The target was a polymerase beta nucleotidyltransferase domain-containing protein from unclassified Candidatus Omnitrophota.

Target sequence: MNDLISKLKSKLTPVFSQDSKIISAYVFGSSIQGLTHPKSDIDLAILVSFDKKFSLDDLLNLEVKITLALKTENYDLIVLNNAPLTLKFRIISEGIIIYNANDKIRCDFEERVMQEYYDFLPRLKEFNSEYFSALRENYLK

Starting minibinder sequence: SQRTFLRLMREIFRRYKDGKRAADQVIALLKIMRKRMRRAGEDTSIVDALIRMLEEAQAEGYSSEELRVVIDEALRILRDFIEANQ

Here is the predicted structure of the unmutated complex.
């Protein structure tokens, strides 16, 4: 929903901009399909700087700030840097950017994920051609 | 881990002299801890009780100093729980 995206941007931009380790943030999953209700988790992902350590302490401190900003703990937060390839691809393909501090780093990351995913696809000999077509269609949008 | 949560809550308690602000931060951490415990299928009864204890103190209009006393007690209870479940 556009209202959810606008609220997330408004509430979370001050949170993310205070931490220079955070390169970009995305919302994804069922929350962007318009089926979100009060008990549904919001699916969030962040890309963090490759030059700096992002510790468990950093993650939990960020989660406190998000929880206070949203007034709820009912969200999932994924760090893209260490996510499985298929999850990275899904998020960059289907997700909506809600915060972006560095176009170059974000775009380089997204291009690397796409290249790795395309290298992966030839090894999936039994995948349905319609499945691959859907992935490419989402990527080109 | 549970010990990481307790350590961060203690850091908040030391860092924020304003007990009202400290309570907000500690409650947020307890709620994040509860979320992770629920996903792991763990009993959350003790964490639920600590959240209630702090939220009730806030609702009753406790002063900053009174809230710091409640936070300190909550953290001692959490420590004892974590140590008992090693």
């Amino acid at each position: 929903m556009n209202d959810l995206i606008s609220k997330l941007k408004s509430k979370l931009t001050p949170v993310f901009s205070q931490d220079s380790k955070i390169i970009s943030a995305y919302v994804f999953g069922s929350s962007i399909q318009g089926l979100t209700h009060p008990k549904s988790d919001i699916d969030l992902a962040i890309l963090v700087s490759f030059d700096k350590k992002f510790s468990l302490d950093d993650l939990l401190n960020l989660e406190v700030k998000i929880t206070l900003a949203l007034k709820t703990e009912n969200y999932d937060l994924i760090v893209l840097n260490n996510a499985p390839l298929t999850l990275k691809f899904r998020i960059i393909s289907e997700g909506i950017i809600i915060y972006n501090a560095n176009d170059k780093i974000r775009c380089d990351f997204e291009e690397r994920v796409m290249q790795e995913y395309y290298d992966f696809l030839p090894r999936l000999k039994e995948f349905n051609s319609e499945y691959f077509s859907a992935l490419r269609e989402n990527y080109l949008k | 881990s549970q010990r990481t949560f307790l350590r961060l809550m203690r850091e908040i308690f030391r860092r924020y002299k304003d007990g009202k602000r400290a309570a907000d931060q500690v409650i947020a951490l307890l709620k994040i801890m509860r979320k992770r415990m629920r996903r792991a299928g763990e009993d959350t009864s003790i964490v639920d009780a600590l959240i209630r204890m702090l939220e009730e103190a806030q609702a009753e209009g406790y002063s900053s100093e009174e809230l710091r006393v409640v936070i300190d007690e909550a953290l001692r209870i959490l420590r004892d729980f974590i140590e008992a479940n090693q």

All structures here were generated by a model, and the effects on binding were predicted from them, not measured.

Trial 1 made the substitution Q25N in the binder's second helix, where the glutamine only grazed target V64 and L68. The result was a predicted gain, and this design became the reference, the best so far and the base for further substitutions. The asparagine brushed the same residues just as lightly. A shorter amide may have fitted more easily beside them, but the contacts offered no clear explanation.

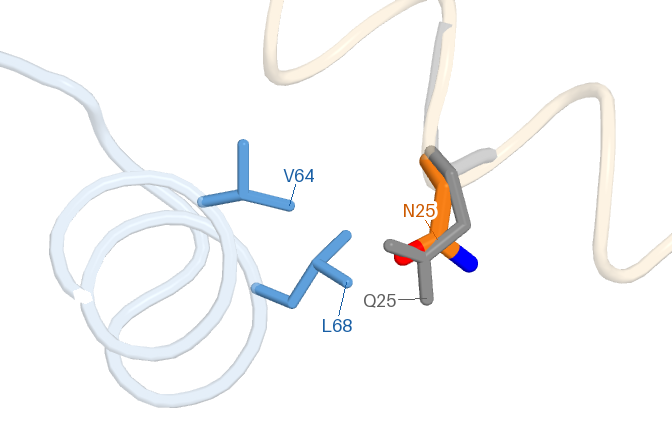
Binder Q25N beside target V64 and L68, with the old side chain in gray, the new one in orange and target residues in blue. Throughout, dashed lines are the polar contacts of just the one model drawn; the text follows the consensus of the predictions, so the two can differ.

Trial 2 combined K31N and K35L in the same helix. Binder K31 lay against target E73, while K35 hydrogen-bonded to the target backbone at E73 and Y75. A large predicted loss followed, and the variant could not be placed reliably on the target. Leucine's side chain cannot donate hydrogen bonds, which was a plausible cause, although K31N may have contributed.

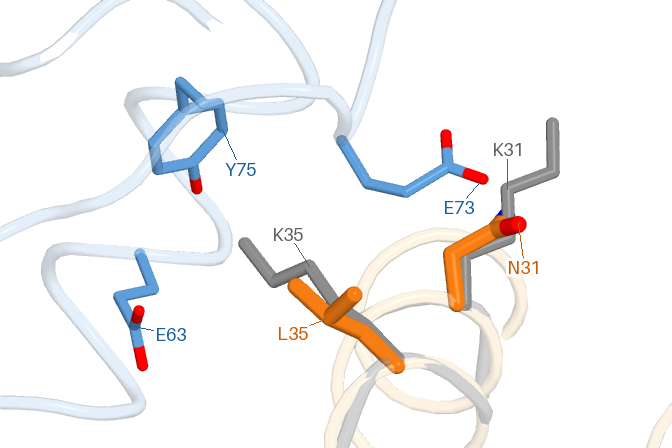
K35L and K31N overlaid on the reference pose, with target E63, E73 and Y75.

Trial 3 tried A28L, at a second-helix alanine that nestled against target T67 and L68. This brought a large predicted loss. No dependable binding pose emerged. Leucine suits hydrophobic neighbours chemically, but the helices probably approached too closely here to admit much more than a methyl group.

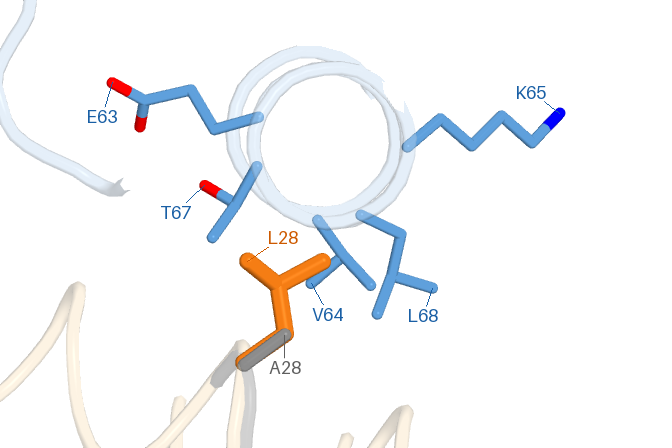
A28L overlaid on the reference pose, near target V64, T67 and L68.

Trial 4 made Q2N in the binder's first helix, E60A in its third, and E65D and A74G in its fourth. None of the old residues touched the target consistently. Together they produced a large predicted loss. The new residues also stayed clear, and binder K35 gained packing against target E73, so the contacts did not explain it. Glycine and aspartate are poor helix formers and may have unsettled the fourth helix.

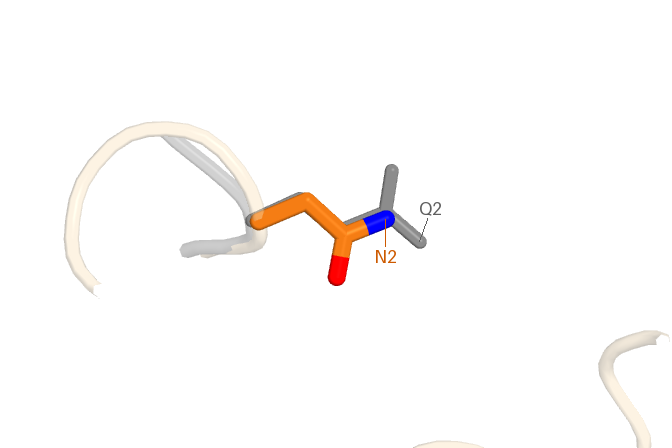
Binder Q2N, with no target residue close enough to draw.

Trial 5 made K35I alone, replacing the lysine that bonded to the backbone of target E73 and Y75. The predicted loss was large, and the binder's placement became uncertain. This isolated position 35: its long side chain and terminal amino group probably served as an anchor that a branched hydrocarbon could not provide.

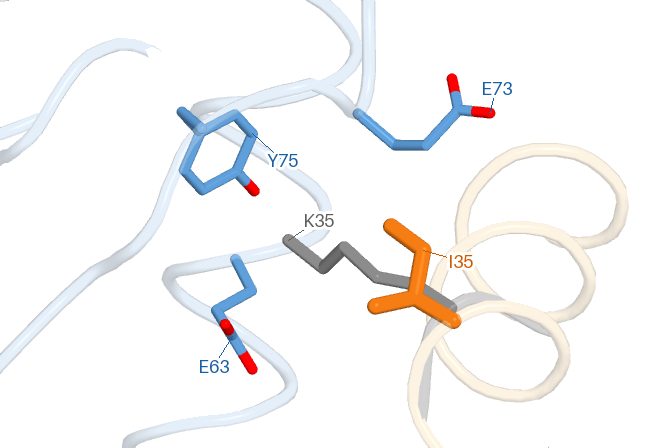
K35I overlaid on the reference pose, with target E63, E73 and Y75.

Trial 6 introduced A28F, putting an aromatic ring where alanine had rested on target T67 and L68. It too gave a large predicted loss, without a trustworthy pose. Taken with the leucine result, this suggested that space at position 28 mattered more than added hydrophobic surface.

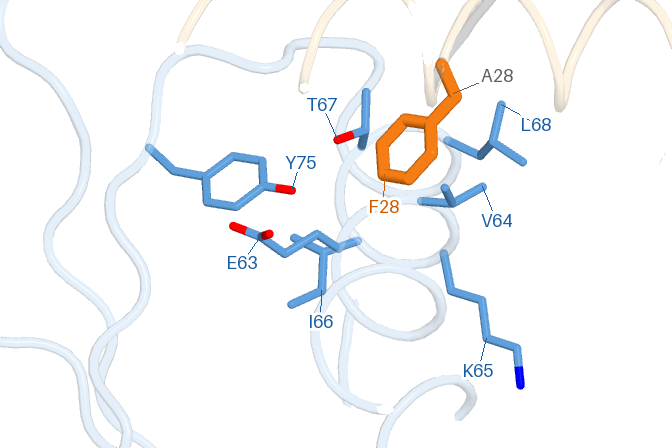
A28F overlaid on the reference pose, with target E63 through L68 and Y75.

Trial 7 combined R7S and L8M in the first helix with D24M and K31R in the second. Binder R7 formed a salt bridge with target D57, L8 pressed on target L60, D24 skimmed target L68, and K31 leaned on target E73. The set came out as a large predicted loss.

Several contacts actually grew. M8 reached target N61 as well as L60, M24 settled onto target L68, R31 added a salt bridge to target E73, and K35 packed against that glutamate too. S7, however, had no lasting contact. Losing the charge pair with D57 may have outweighed the additions, though no substitution was isolated.

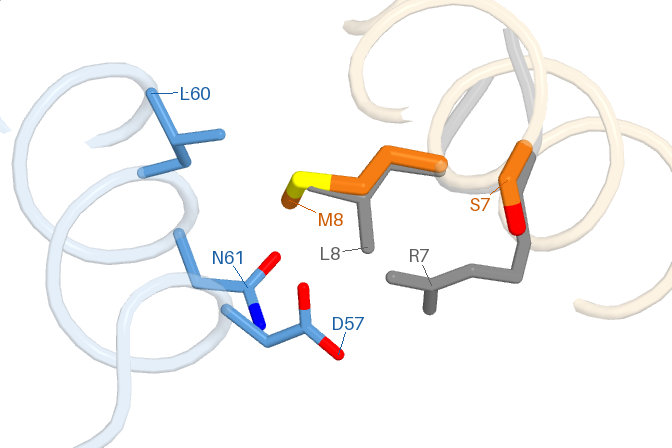
L8M and R7S, with target D57, L60 and N61.

Trial 8 made F5I, at a first-helix phenylalanine that sat against target L60. The prediction was a large loss. Isoleucine still touched L60, so the contact partners alone did not account for it. The broad ring may have covered the leucine better, or supported the binder's own core.

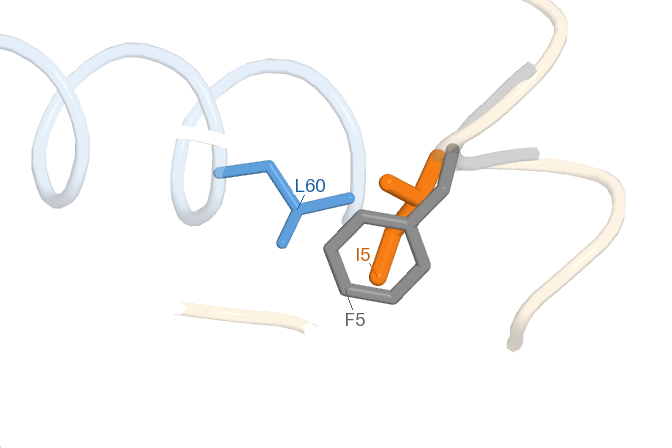
F5I beside target L60.

Trial 9 brought together L8I, D24A, R34L and R39E. Binder L8 contacted target L60, and D24 lightly met target L68. Farther along the second helix, R34 formed a salt bridge with target E73, and R39 paired with target D41 and D76. The outcome was a large predicted loss, with no reliable arrangement of the complex. Removing one positive charge and reversing another beside this acidic patch was a likely cause, but the individual effects could not be separated.

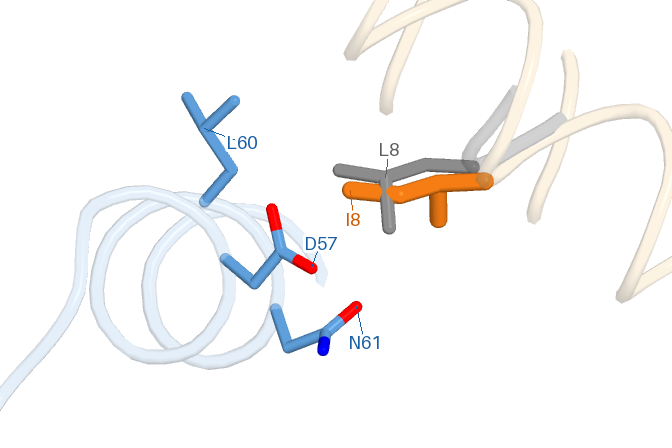
L8I overlaid on the reference pose, with target D57, L60 and N61.

Trial 10 paired R36Y in the second helix with I82V in the fourth. R36 had a salt bridge to target E63, while I82 had no regular target partner. The pair yielded a predicted gain, and both entered the reference. Y36 packed against target L60 and E63 and hydrogen-bonded to E63, while binder K35 picked up a salt bridge to that glutamate. Tyrosine's ring and hydroxyl may have suited this border between hydrophobic and acidic surface, although I82V could have shared the credit.

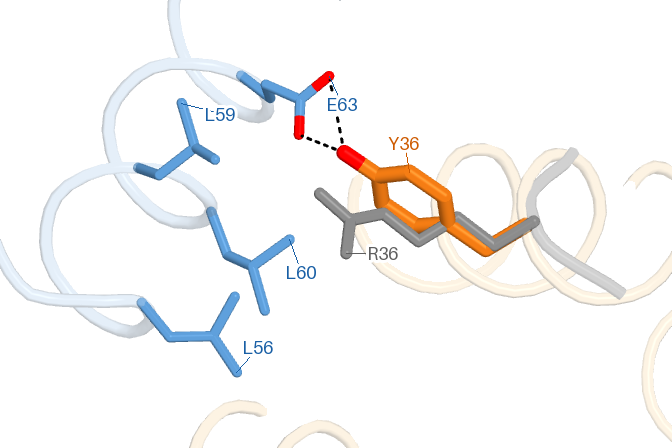
R36Y, with target L56, L59, L60 and E63.

Trial 11 tested L29Y, where the second-helix leucine rested on target V64. It registered a predicted loss. The tyrosine kept V64, reached target L60 and hydrogen-bonded to target N61, but the bridge from binder K35 to target E63 disappeared. The larger ring may have shifted the helix, at a cost its new contacts did not repay.

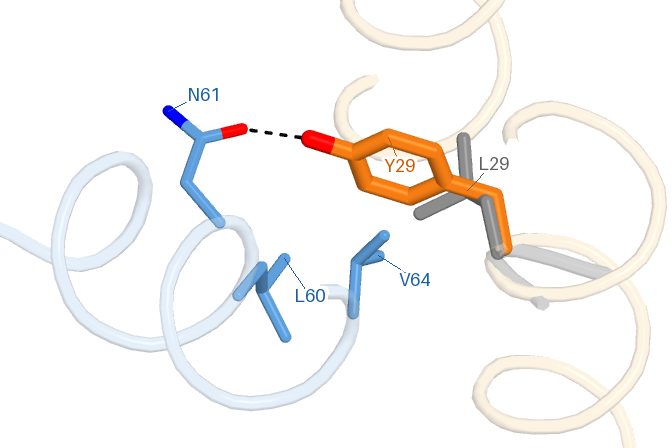
L29Y, with target L60, N61 and V64.

Trial 12 made I12L and Y36R. In the first helix, I12 had no consistent target contact, whereas Y36 lay against target L60 and E63 and hydrogen-bonded to the latter. A predicted loss resulted. L12 just reached target N61, R36 recovered its salt bridge to target E63, and binder K35 lost its own. Either the missing ring or altered packing around position 12 could have been responsible.

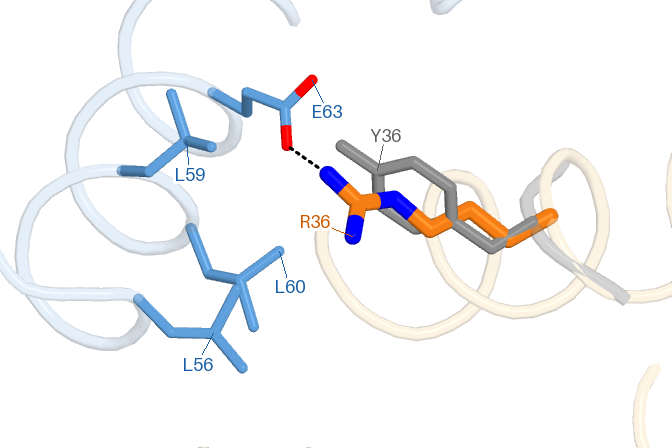
Y36R, with target L56, L59, L60 and E63.

Trial 13 combined L8N and L29Y, replacing the leucines that met target L60 and V64, respectively. Here the predicted loss was large. N8 hydrogen-bonded to target D57 instead of covering L60, Y29 contacted target L60 and V64, and binder T4 came away from target L56. Since L29Y alone had cost less, a polar residue at position 8 probably did further damage to the hydrophobic patch.

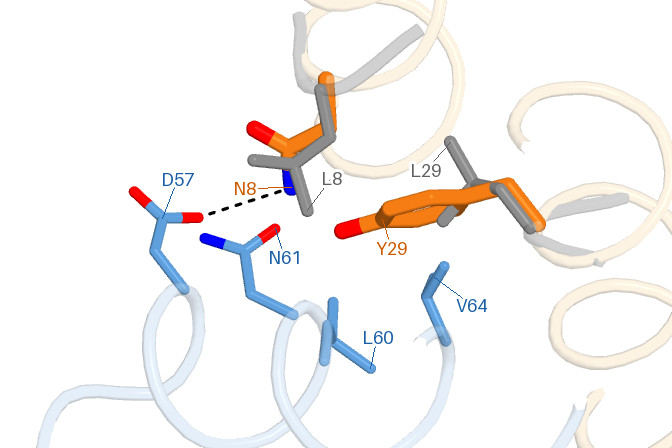
L8N and L29Y, with target D57, L60, N61 and V64.

Trial 14 made L8I, A28N, R34A and K35E. Binder L8 touched target L60, A28 fitted against target T67 and L68, and R34 paired with target E73. K35 bridged to target E63 and bonded to the backbone of E73 and Y75. The combination led to a large predicted loss and left no credible pose. Glutamate at position 35 would be expected to repel its acidic neighbours, though crowding at 28 and the other substitutions may also have mattered.

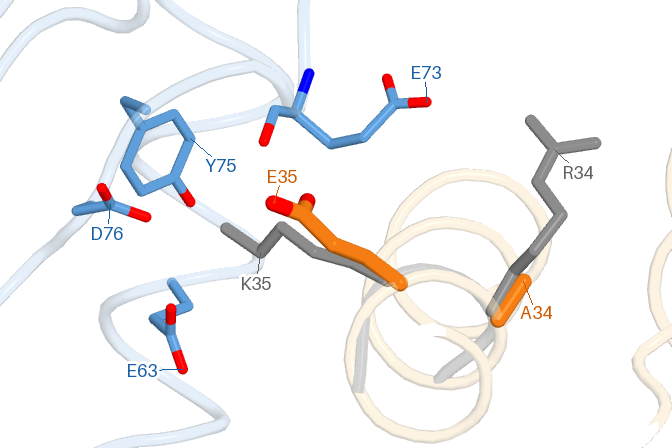
K35E and R34A overlaid on the reference pose, with target E63, E73, Y75 and D76.

Trial 15 introduced R3G and R14E, at first-helix arginines without a persistent target contact. Predicted binding was essentially unchanged, and the reference stayed. Neither replacement engaged the target, suggesting that positive charge mattered mainly where it had an acidic partner.

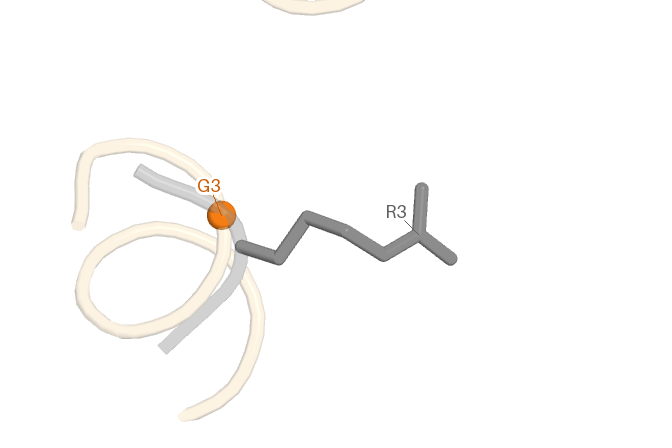
Binder R3G, with no target residue near enough to show.

Trial 16 combined N25Q, Y36R, R39K and E60A. Binder N25 grazed target V64 and L68, Y36 engaged target L60 and E63, and R39 bridged to target D76. The binder's E60 had no steady partner on the target. This amounted to a predicted loss. Q25 kept the light contacts, K39 kept the bridge, and R36 paired with target E63 as K35 let go of it. Undoing the helpful substitution from trial 1 plausibly contributed, but was not isolated here.

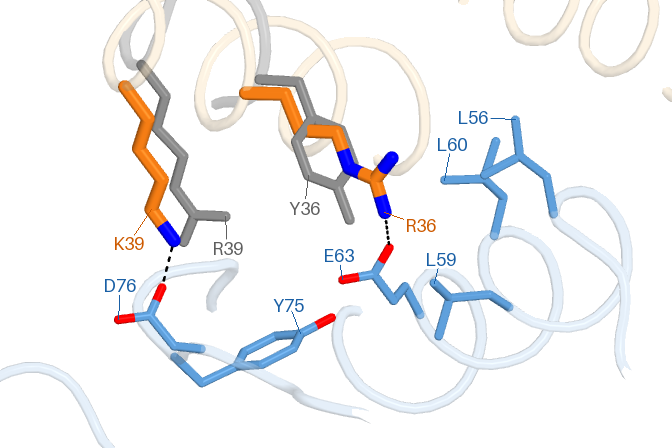
Y36R and R39K, with target L56, L59, L60, E63, Y75 and D76.

Trial 17 tried K20H, early in the second helix, where lysine made no sustained contact with the target. There was neither a clear predicted gain nor a loss, and it was not kept. Histidine also stayed off the interface, which probably explained the indifference.

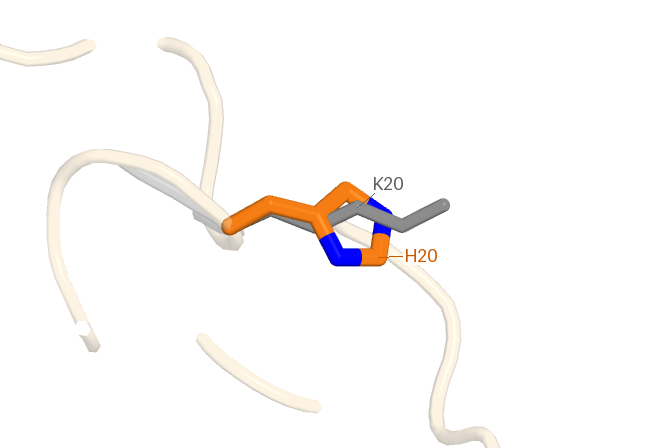
Binder K20H, with no target residue within drawing range.

Trial 18 joined Y36R to I46T, L50I and E60A in the binder's third helix. Of the old residues, only Y36 consistently touched the target, through packing on L60 and E63 and a hydrogen bond to E63. The design showed a predicted gain and became the reference.

R36 again bridged to target E63, binder K35 lost that bridge, and the third-helix residues remained off the interface. The same exchange had accompanied predicted losses in trials 12 and 16, so the contacts did not explain this result. I46T and L50I, new to this trial, may have adjusted the packing of the binder's helices, but neither was tested alone.

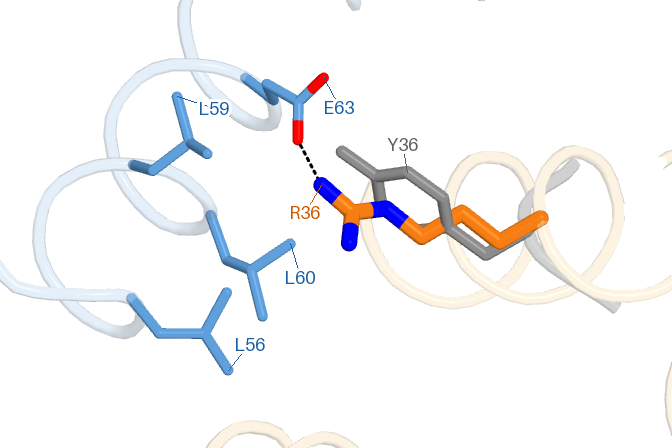
Y36R near target L56, L59, L60 and E63.

Trial 19 paired D24E with A84K. Binder D24 skimmed target L68, while A84, in the fourth helix, had no stable target contact. The prediction hardly moved, so the reference was retained. E24 touched L68 just as faintly and K84 found no partner, consistent with both lying outside the main interface.

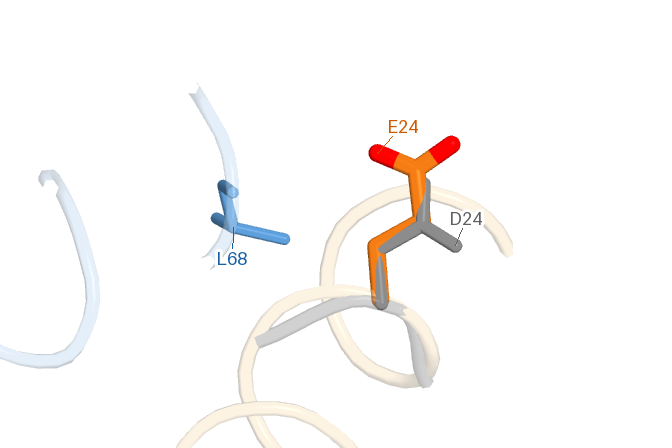
D24E beside target L68.

The best design overall came from trial 18. It carried Q25N, I46T, L50I, E60A and I82V, with position 36 back to arginine, and showed a large predicted gain over the start with a confidently modelled interface. Of its substituted residues, only N25 touched the target, resting on V64.

Final sequence: SQRTFLRLMREIFRRYKDGKRAADNVIALLKIMRKRMRRAGEDTSTVDAIIRMLEEAQAAGYSSEELRVVIDEALRILRDFVEANQ

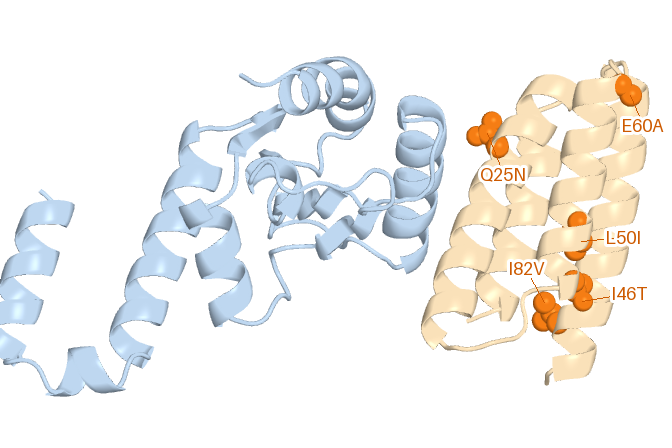
The whole final complex, with the target in pale blue, the binder in pale orange and side chains that differ from the start as orange spheres.

For this target, the predictions favored a closely fitted hydrophobic strip flanked by positive charge. The strip comprised binder F5 and L8 on target L60, L29 and I32 on target V64, and A28 against target T67 and L68, with T4 on target L56 at one end. Single substitutions supported phenylalanine over isoleucine at 5, the shorter amide at 25, a very small side chain at 28 and leucine over tyrosine at 29.

Among the charged residues, the clearest case was binder K35, which bonded to the target backbone at E73 and Y75. The favored design also kept R7 opposite target D57, K31 and R34 by target E73, and R39 by target D41 and D76, although these were tested only in combinations. Position 36 could engage target E63 with either arginine or tyrosine, and neither was shown to be better on its own.

The predictions argued against bulk at 28, hydrophobic or acidic residues at 35, a polar residue at 8, and stripping positive charge from positions facing the target's carboxylates. Extra contacts did not guarantee a predicted gain, and substitutions away from the interface accompanied both gains and losses, so the helices supporting the binding face probably deserved care as well.